# An antibody against the strands and loops of a cupin

The starting design was an antibody Fv that sat across several strands and loops of a cupin domain-containing protein from Bacillota. Every complex described here was modelled, and every binding outcome was a prediction rather than a measurement.

Target sequence: MYGKGRAFTHCTLQPGCSIGFHLHENESETYYIYSGTGEFNDNGVISTVSAGDVTFTGAGEGHGLKNIGSEPLEFIALILYK

Starting design: VH: QVQLVQSGAEVKKPGSSVKVSCKASGGTFSNSAVSWVRQAPGQGLEWMGWIMTVDGTTNYAQKFQGRVIITADESSNTAYMELNSLKSEDTAVYYCAKSPSFIFRLNKPPRYRFPLIWGQGTMVTVSS VL: DIVLTQTPLSLPVSLGDQASISCRSSQSLLDSDGDNQLHWYLQKPGQSPKLLIYKGSNRLSGVPDRFSGSGSGTDFTLKISRVEAEDLGVYFCSQTLNPRSVTFGAGTKLELK

The two are predicted to dock like this:
């Protein structure tokens, strides 16, 4: 990542699994959803996300993601430093 | 936690301009809408406009079209609202507010997002 | 512009009362995804507005469950099941359906009798 980030990874959440709400300090995180259906928590505001959706969480903000579908939720996570 | 910190109170003469700043402390404005909303003493909330930080697109309330300029400076994490040709009825507290980051959706327009995080407000008094 | 009409404009209560505030829109706020673009804010004296309910009925995380939003299309209601002192202030509804025209209702002042 040329010192500009720490993650560019393929992630999978099985049905009912989640990434709990957490804060990012001095970094951002982007999720690109390429299959499945998720519930995205964006600083307490809940949105449904599906294939083709891109989320962004900036430094000083928090987010979470839960698989609310019956199929695996597949996404790319990108973490960049502020 | 991101906080919006606005510039201090201002006293202005009619016909002049004011530029209020709104800095995202502990976070960023990235991929959100930044709204400006004012409240005259004892009155309700009046939306002035917003800027989409992803591309700088602005929308202004018709009442303020031609008098308001909303900008954002990504390098300083600061949004600005400039109101020109001030009148006594422009005396108000001016708030900035950040939406949640919007979600890009394939084959659907991005949904415009509601104000979530508000600044402390900036009192602007317009008097002779 | 979309006009939001709140009733009542003043709502005197005793602590522990149930409170109900109406917001009516001049046109439907239901968007093409089936979401109502209607939100509720509370402004306590001397403070900035704070979001309580988004998209008609969704409580922001951390908002007590005594607050509930209901309604669809043109008619919306905010209810408080048991008013507490911290709930006093002015409640605003707001719509974000039209990107060129965000509006607020005139406000409902929740105050002690």
């Amino acid at each position: 990542m040329y010192g500009k980030g720490r993650a560019f990874t393929h992630c999978t959440l099985q049905p009912g699994c989640s990434i709990g709400f957490h804060l990012h300090e001095n970094e951002s995180e982007t999720y690109y959803i390429y299959s499945g259906t998720g519930e995205f928590n964006d600083n307490g505001v809940i949105s449904t996300v599906s294939a083709g959706d891109v989320t962004f969480t900036g430094a000083g903000e928090g987010h979470g993601l839960k698989n609310i579908g019956s199929e695996p939720l597949e996404f790319i996570a990108l973490i960049l430093y502020k | 936690q991101v906080q919006l910190v606005q510039s201090g109170a201002e006293v202005k003469k009619p016909g002049s301009s004011v530029k209020v700043s709104c800095k995202a402390s502990g976070g960023t404005f990235s991929n959100s809408a930044v709204s400006w909303v004012r409240q005259a003493p004892g009155q309700g909330l009046e939306w002035m406009g917003w800027i989409m930080t992803v591309d700088g697109t602005t929308n202004y309330a018709q009442k303020f079209q031609g008098r308001v300029i909303i900008t954002a400076d990504e390098s300083s994490n600061t949004a600005y609202m400039e109101l020109n040709s001030l009148k006594s009825e422009d005396t108000a507290v001016y708030y900035c507010a950040k939406s949640p980051s919007f979600i890009f959706r394939l084959n659907k327009p991005p949904r415009y997002r509601f104000p979530l995080i508000w600044g402390q407000g900036t009192m602007v008094t317009v008097s002779s | 512009d979309i006009v939001l009409t709140q009733t009542p404009l003043s709502l005197p209560v005793s602590l522990g009362d149930q409170a109900s505030i109406s917001c009516r829109s001049s046109q439907s706020l239901l968007d093409s995804d089936g979401d109502n673009q209607l939100h509720w804010y509370l402004q306590k004296p001397g403070q900035s507005p704070k979001l309580l309910i988004y998209k008609g009925s969704n409580r922001l995380s951390g908002v007590p469950d005594r607050f509930s939003g209901s309604g669809s299309g043109t008619d919306f209601t905010l209810k408080i099941s048991r008013v507490e002192a911290e709930d006093l202030g002015v409640y605003f509804c707001s719509q974000t359906l039209n990107p060129r025209s965000v509006t607020f209702g005139a406000g409902t002042k929740l105050e002690l009798k």

Numbering ran sequentially along each chain, without an antibody scheme. Heavy CDR-H3 lay along the target strand from Asp53 to Phe56, while CDR-H1 reached target Phe56 and Gly60. Both antibody chains gathered around target Val45, and heavy Lys98 formed a salt bridge with target Glu61. Each step altered the best design so far, called the template.

## CDR-H3 and its neighbours

Step 1 changed heavy Phe104 to Gln, Leu106 to Arg and Leu116 to His. Phe104 had shared a backbone hydrogen bond with target Val54, Leu106 had grazed target Gly52, and Leu116 had rested on target Val45. The modelled interaction got stronger, and this became the template.

Gln104 kept the backbone bond, Arg106 approached target Asp53, and His116 reached target Asn43 as well as Val45. Heavy Arg105 gained a salt bridge to target Asp53 and a hydrogen bond to the target Thr48 backbone, while heavy Arg113 bonded to target Ser47. A more polar loop may have suited this surface, though no single substitution could be credited.

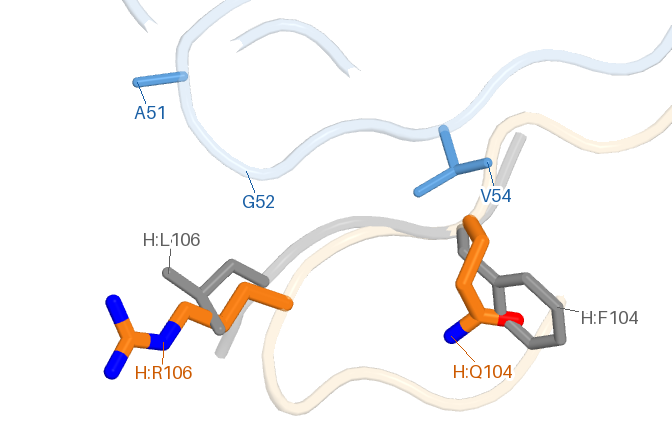
Heavy Phe104 to Gln and Leu106 to Arg, with old side chains gray, new ones orange, and target Ala51, Gly52 and Val54 blue. These views use one predicted model apiece and draw its polar contacts as dashes; the text follows the consensus of the predictions, so the two can differ.

Step 2 took heavy Gly26 to Leu, Gly27 to Pro and Phe114 to Tyr. The glycines had brushed target Ala59 and Gly60, and Phe114 had leaned on target Val45. The predicted interaction became far weaker. No reliable placement of the antibody emerged, so contacts offered no explanation, but CDR-H1 may have needed glycine's backbone freedom.

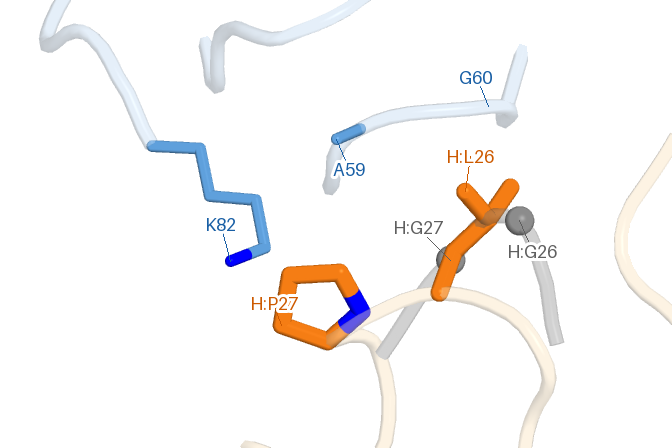
Heavy Gly26 to Leu and Gly27 to Pro, near target Ala59, Gly60 and Lys82.

In step 3, the substitutions were heavy Pro100 to Lys, Gln104 to Leu and Arg105 to Tyr. On the target, Pro100 had touched Val45, Gln104 had bonded to Val54, and Arg105 had held Thr48 and Asp53. A much weaker modelled interaction followed, again without a dependable pose. Removing the charge opposite Asp53 was one plausible cause.

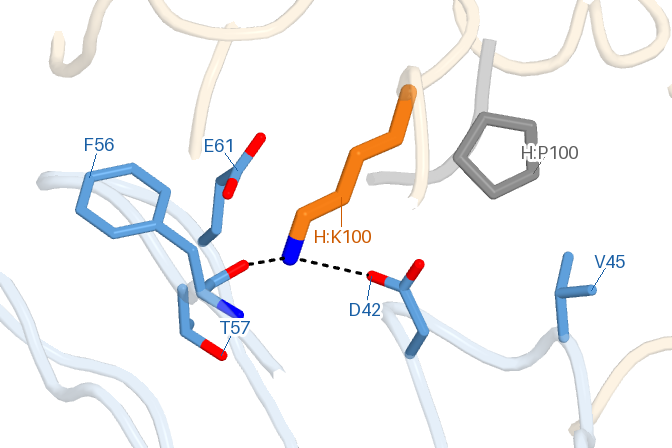
Heavy Pro100 to Lys, among target Asp42, Val45, Phe56 and Glu61.

Step 4 changed only heavy Arg113, a hydrogen-bond partner of target Ser47, to Gln. Predicted strength stayed about level, and the template was retained. Gln113 made no lasting contact, while heavy Thr28 gained a backbone bond to target Ala59. The Ser47 bond appeared dispensable.

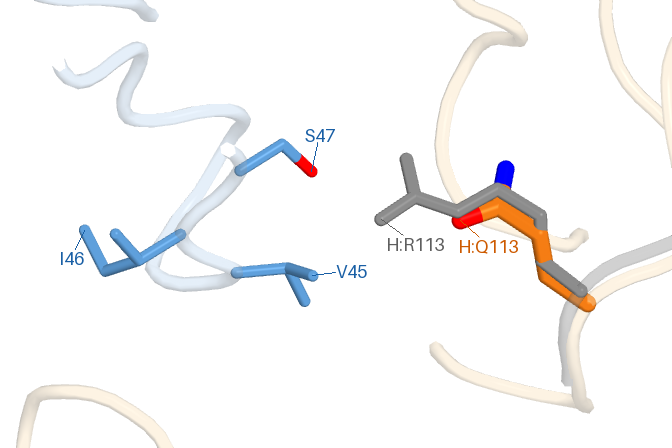
Heavy Arg113 to Gln, beside target Val45, Ile46 and Ser47.

## CDR-H1 and target Phe56

Step 5 changed heavy Ser32, which had no steady target partner, to His. The computed interaction strengthened, and His32 was carried forward. It too lacked a steady contact. Heavy Thr28 now lay against target Glu61 and bonded to it through its backbone, while the bonds to target Thr48 and Ser47 disappeared. The benefit was probably indirect, perhaps through the shape of CDR-H1.

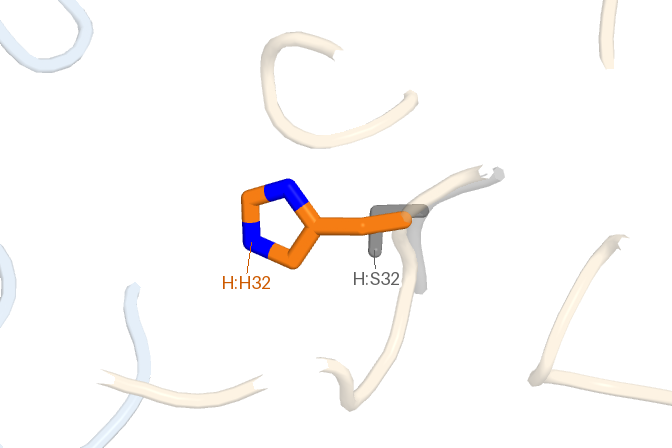
Heavy Ser32 to His, with no target residue near enough to draw.

Step 6 took heavy Ser30, which rested against target Phe56, to Ile. The modelled interaction was essentially unchanged, so the template stood. Ile30 met the same ring, and the extra hydrophobic bulk alone apparently added little.

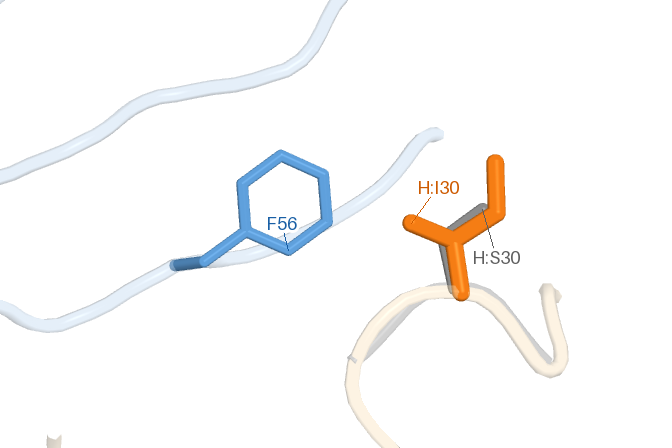
Heavy Ser30 to Ile, beside target Phe56.

Step 7 combined heavy Ser30 to Ile and Arg113 to Gln with light Leu97 to Tyr. Ser30 had touched target Phe56, Arg113 had only skimmed target Val45 and Ser47, and Leu97 had no regular contact. The predicted interaction got stronger, and all three entered the template.

Ile30 stayed on Phe56, while neither Gln113 nor Tyr97 engaged the target steadily. Heavy Ile103 picked up target Thr55, and heavy Arg105 regained its bond to target Thr48. Since both heavy substitutions had been neutral separately, Tyr97 or the combination may have helped settle CDR-H3.

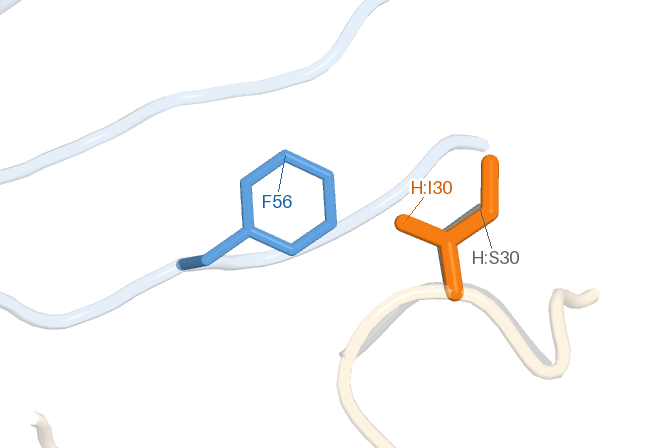
The heavy Ser30 to Ile substitution within this combination, with target Phe56.

## Around target Gly58 to Glu61

Step 8 changed heavy Gly26 to Trp, heavy Thr28 to Ser and light Ser61 to Asn. Gly26 had skirted target residues 59 to 61, Thr28 had pressed on target Gly58 and Glu61, and Ser61 had shared a backbone bond with target Gly44. The modelled interaction weakened. Trp26 only grazed target Glu25 and Gly60, and Asn61 preserved the Gly44 contacts. Ser28 kept its bond to Glu61 but lost the packing there, so threonine's methyl group may have mattered.

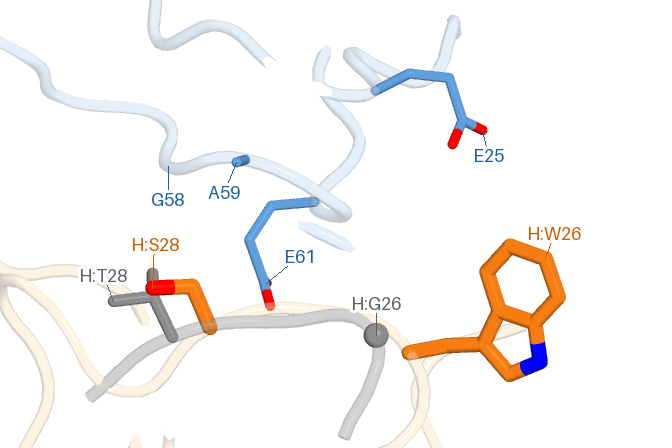
Heavy Thr28 to Ser and Gly26 to Trp, with target Glu25, Gly58, Ala59 and Glu61.

Step 9 took heavy Thr28 to Met, Ser101 to Ala and Arg106 to Lys. On the target, Thr28 had met Gly58 and Glu61, Ser101 had bonded to Asp42 and the Phe56 backbone, and Arg106 had brushed Tyr32, Gly52 and Asp53. The computed interaction got far weaker. Met28 shifted its packing from Glu61 to target Ala59, and Lys106 remained peripheral. Ala101 kept its backbone bond to Asp42 but had no hydroxyl for Phe56, a likely part of the cost.

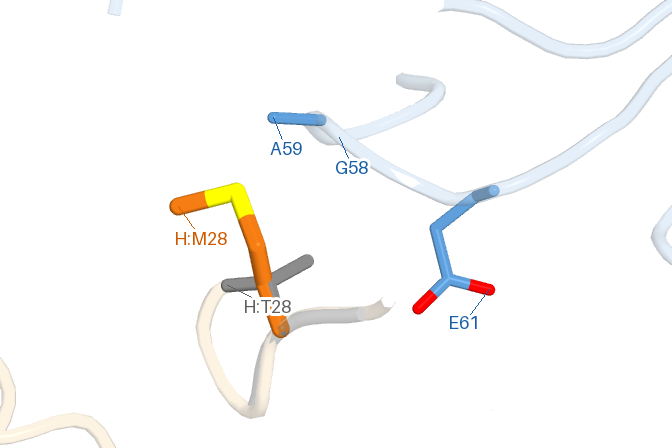
Heavy Thr28 to Met, near target Gly58, Ala59 and Glu61.

Step 10 changed heavy Gly27 to Thr, Thr28 to His and Arg105 to Ala. The first two had bordered target Glu61, and Arg105 had linked target Thr48 and Asp53. Much weaker binding was predicted. Heavy Thr27, His28 and His32 all hydrogen-bonded to Glu61, but Ala105 lost both the salt bridge and the Thr48 bond. The new bonds seemingly could not repay the loss of the arginine or of glycine's flexibility.

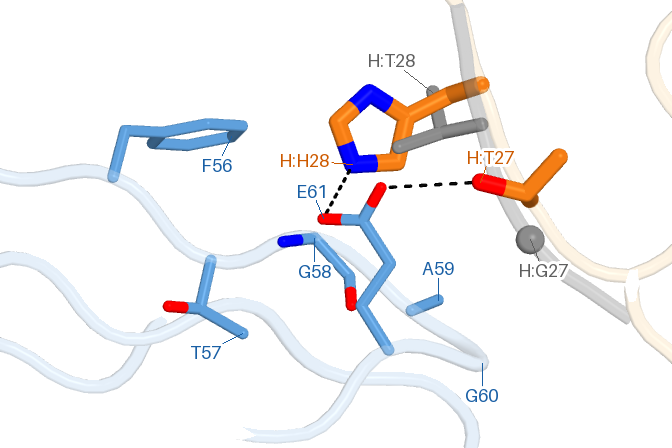
Heavy Thr28 to His and Gly27 to Thr, along target Phe56 to Glu61.

## The strand face and its edges

Step 11 took heavy Pro100 to His, heavy Ile103 to Leu and light Ser61 to His. Pro100 had touched target Val45, Ile103 had nestled among target Val49, Asp53 and Thr55, and Ser61 had bonded to target Gly44. The modelled interaction weakened sharply. His100 still met Val45, but Leu103 retained only Val49, and His61 lost the Gly44 bond. Heavy Arg105 also lost its salt bridge and hydrogen bond, suggesting that altered shapes had displaced the loop.

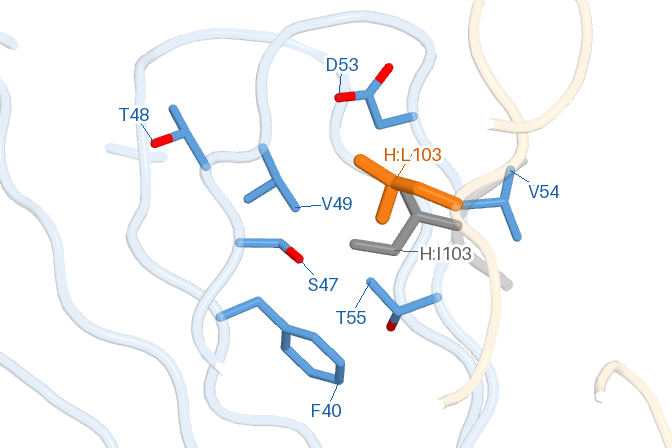
Heavy Ile103 to Leu, with target residues including Phe40, Val49, Asp53 and Thr55.

In step 12, heavy Ile30 went to Val, Lys98 to Arg and Gln104 to Val. Their target partners had been Phe56, Glu61 and Val54, respectively. The predicted interaction got weaker. All three contacts survived, but heavy Thr28 lost its packing against target Gly58 and Glu61, and heavy Ile103 left target Thr55. The cost may thus have fallen on neighbouring residues.

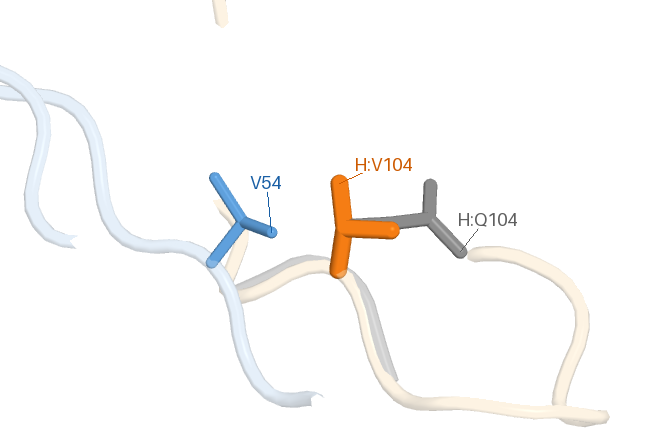
Heavy Gln104 to Val, beside target Val54.

Step 13 changed heavy Asn31 to Trp, heavy Pro100 to Gly and light Leu60 to Ser. Asn31 had rested on target Phe56, Pro100 on target Val45, and Leu60 on target Gly44 and Val45. Computed strength hardly moved, and the template was kept. Trp31 spread across target Val54 and Phe56, whereas Gly100 and Ser60 gave up their packing. Heavy Arg111 replaced Arg105 in bonding to target Thr48, and heavy Arg106 bonded to target Gly52. Gains and losses plausibly cancelled.

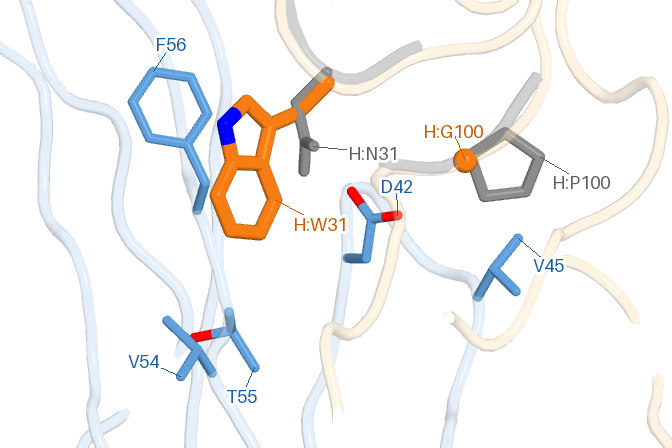
Heavy Asn31 to Trp and Pro100 to Gly, with target Asp42, Val45 and Val54 to Phe56.

Step 14 took heavy Gly27 to Ile, Thr28 to Lys and Gln104 to Trp. Gly27 had brushed target Glu61, Thr28 had held it, and Gln104 had paired with target Val54. The interaction became far weaker in the model. Ile27 reached Glu61 and Trp104 kept the backbone bond, but Lys28 lost steady contact and heavy Ile30 left target Phe56. A shifted CDR-H1 was a possible cause.

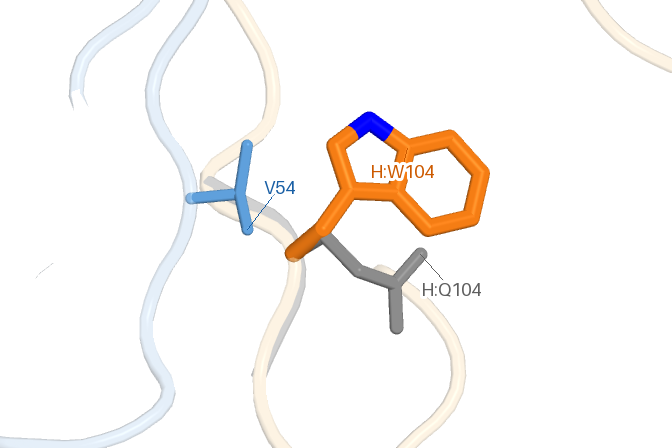
Heavy Gln104 to Trp, beside target Val54.

Step 15 changed heavy Gly27 to Tyr, Ser101 to Asn and Arg105 to Glu. On the target, Gly27 had bordered Glu61, Ser101 had bridged Asp42 and Phe56, and Arg105 had held Thr48 and Asp53. The predicted interaction weakened greatly. Tyr27 lay on Glu61 while heavy Thr28 lost it, and Asn101 bonded to Asp42 and Glu61 but no longer to Phe56. Glu105 put a negative charge beside Asp53, probably turning attraction into repulsion.

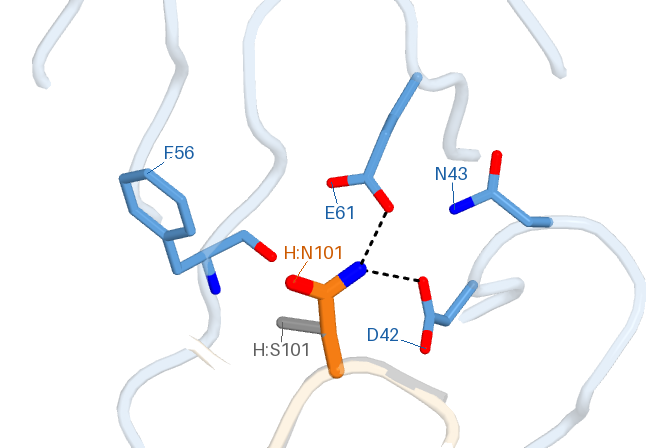
Heavy Ser101 to Asn, among target Asp42, Asn43, Phe56 and Glu61.

## The interface as a whole

The best design was the template from step 7. It carried heavy Ile30, His32, Gln104, Arg106, Gln113 and His116, together with light Tyr97. Its modelled interaction was far stronger than that of the start, although the interface was predicted with only moderate confidence.

Final design: VH: QVQLVQSGAEVKKPGSSVKVSCKASGGTFINHAVSWVRQAPGQGLEWMGWIMTVDGTTNYAQKFQGRVIITADESSNTAYMELNSLKSEDTAVYYCAKSPSFIQRRNKPPRYQFPHIWGQGTMVTVSS VL: DIVLTQTPLSLPVSLGDQASISCRSSQSLLDSDGDNQLHWYLQKPGQSPKLLIYKGSNRLSGVPDRFSGSGSGTDFTLKISRVEAEDLGVYFCSQTYNPRSVTFGAGTKLELK

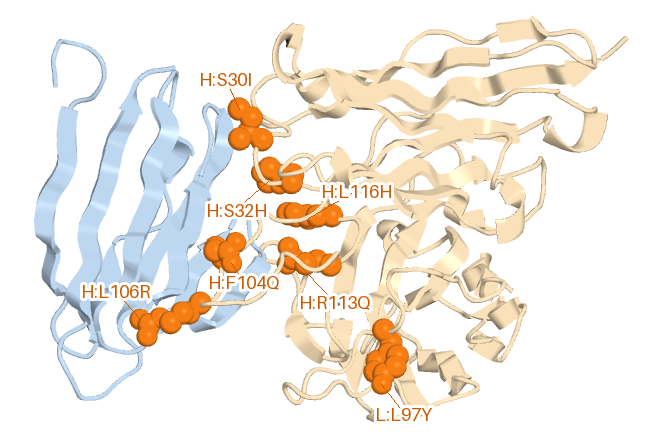
The whole final complex, with the target pale blue, the binder pale orange, and side chains that differ from the start as orange spheres.

The predictions favored a CDR-H3 with positive Arg105 opposite target Asp53, branched Ile103 against target Val49 and Thr55, and the small hydroxyl of Ser101 at the target Phe56 backbone. Heavy position 104 bonded to target Val54 through its backbone with varied side chains. In CDR-H1, they favored Thr28 beside target Glu61 and His32 in a supporting role. Heavy Lys98 supplied a positive partner for Glu61, while heavy Phe114 and His116 and light Tyr54 set rings against target Val45.

The changes to avoid, by the same predictions, were removing or reversing the charge at heavy 105, replacing heavy Thr28 or Ser101, and enlarging heavy Gly26 or Gly27. Only His32 showed a benefit in isolation, so the other preferences remained inferences from contacts and grouped substitutions.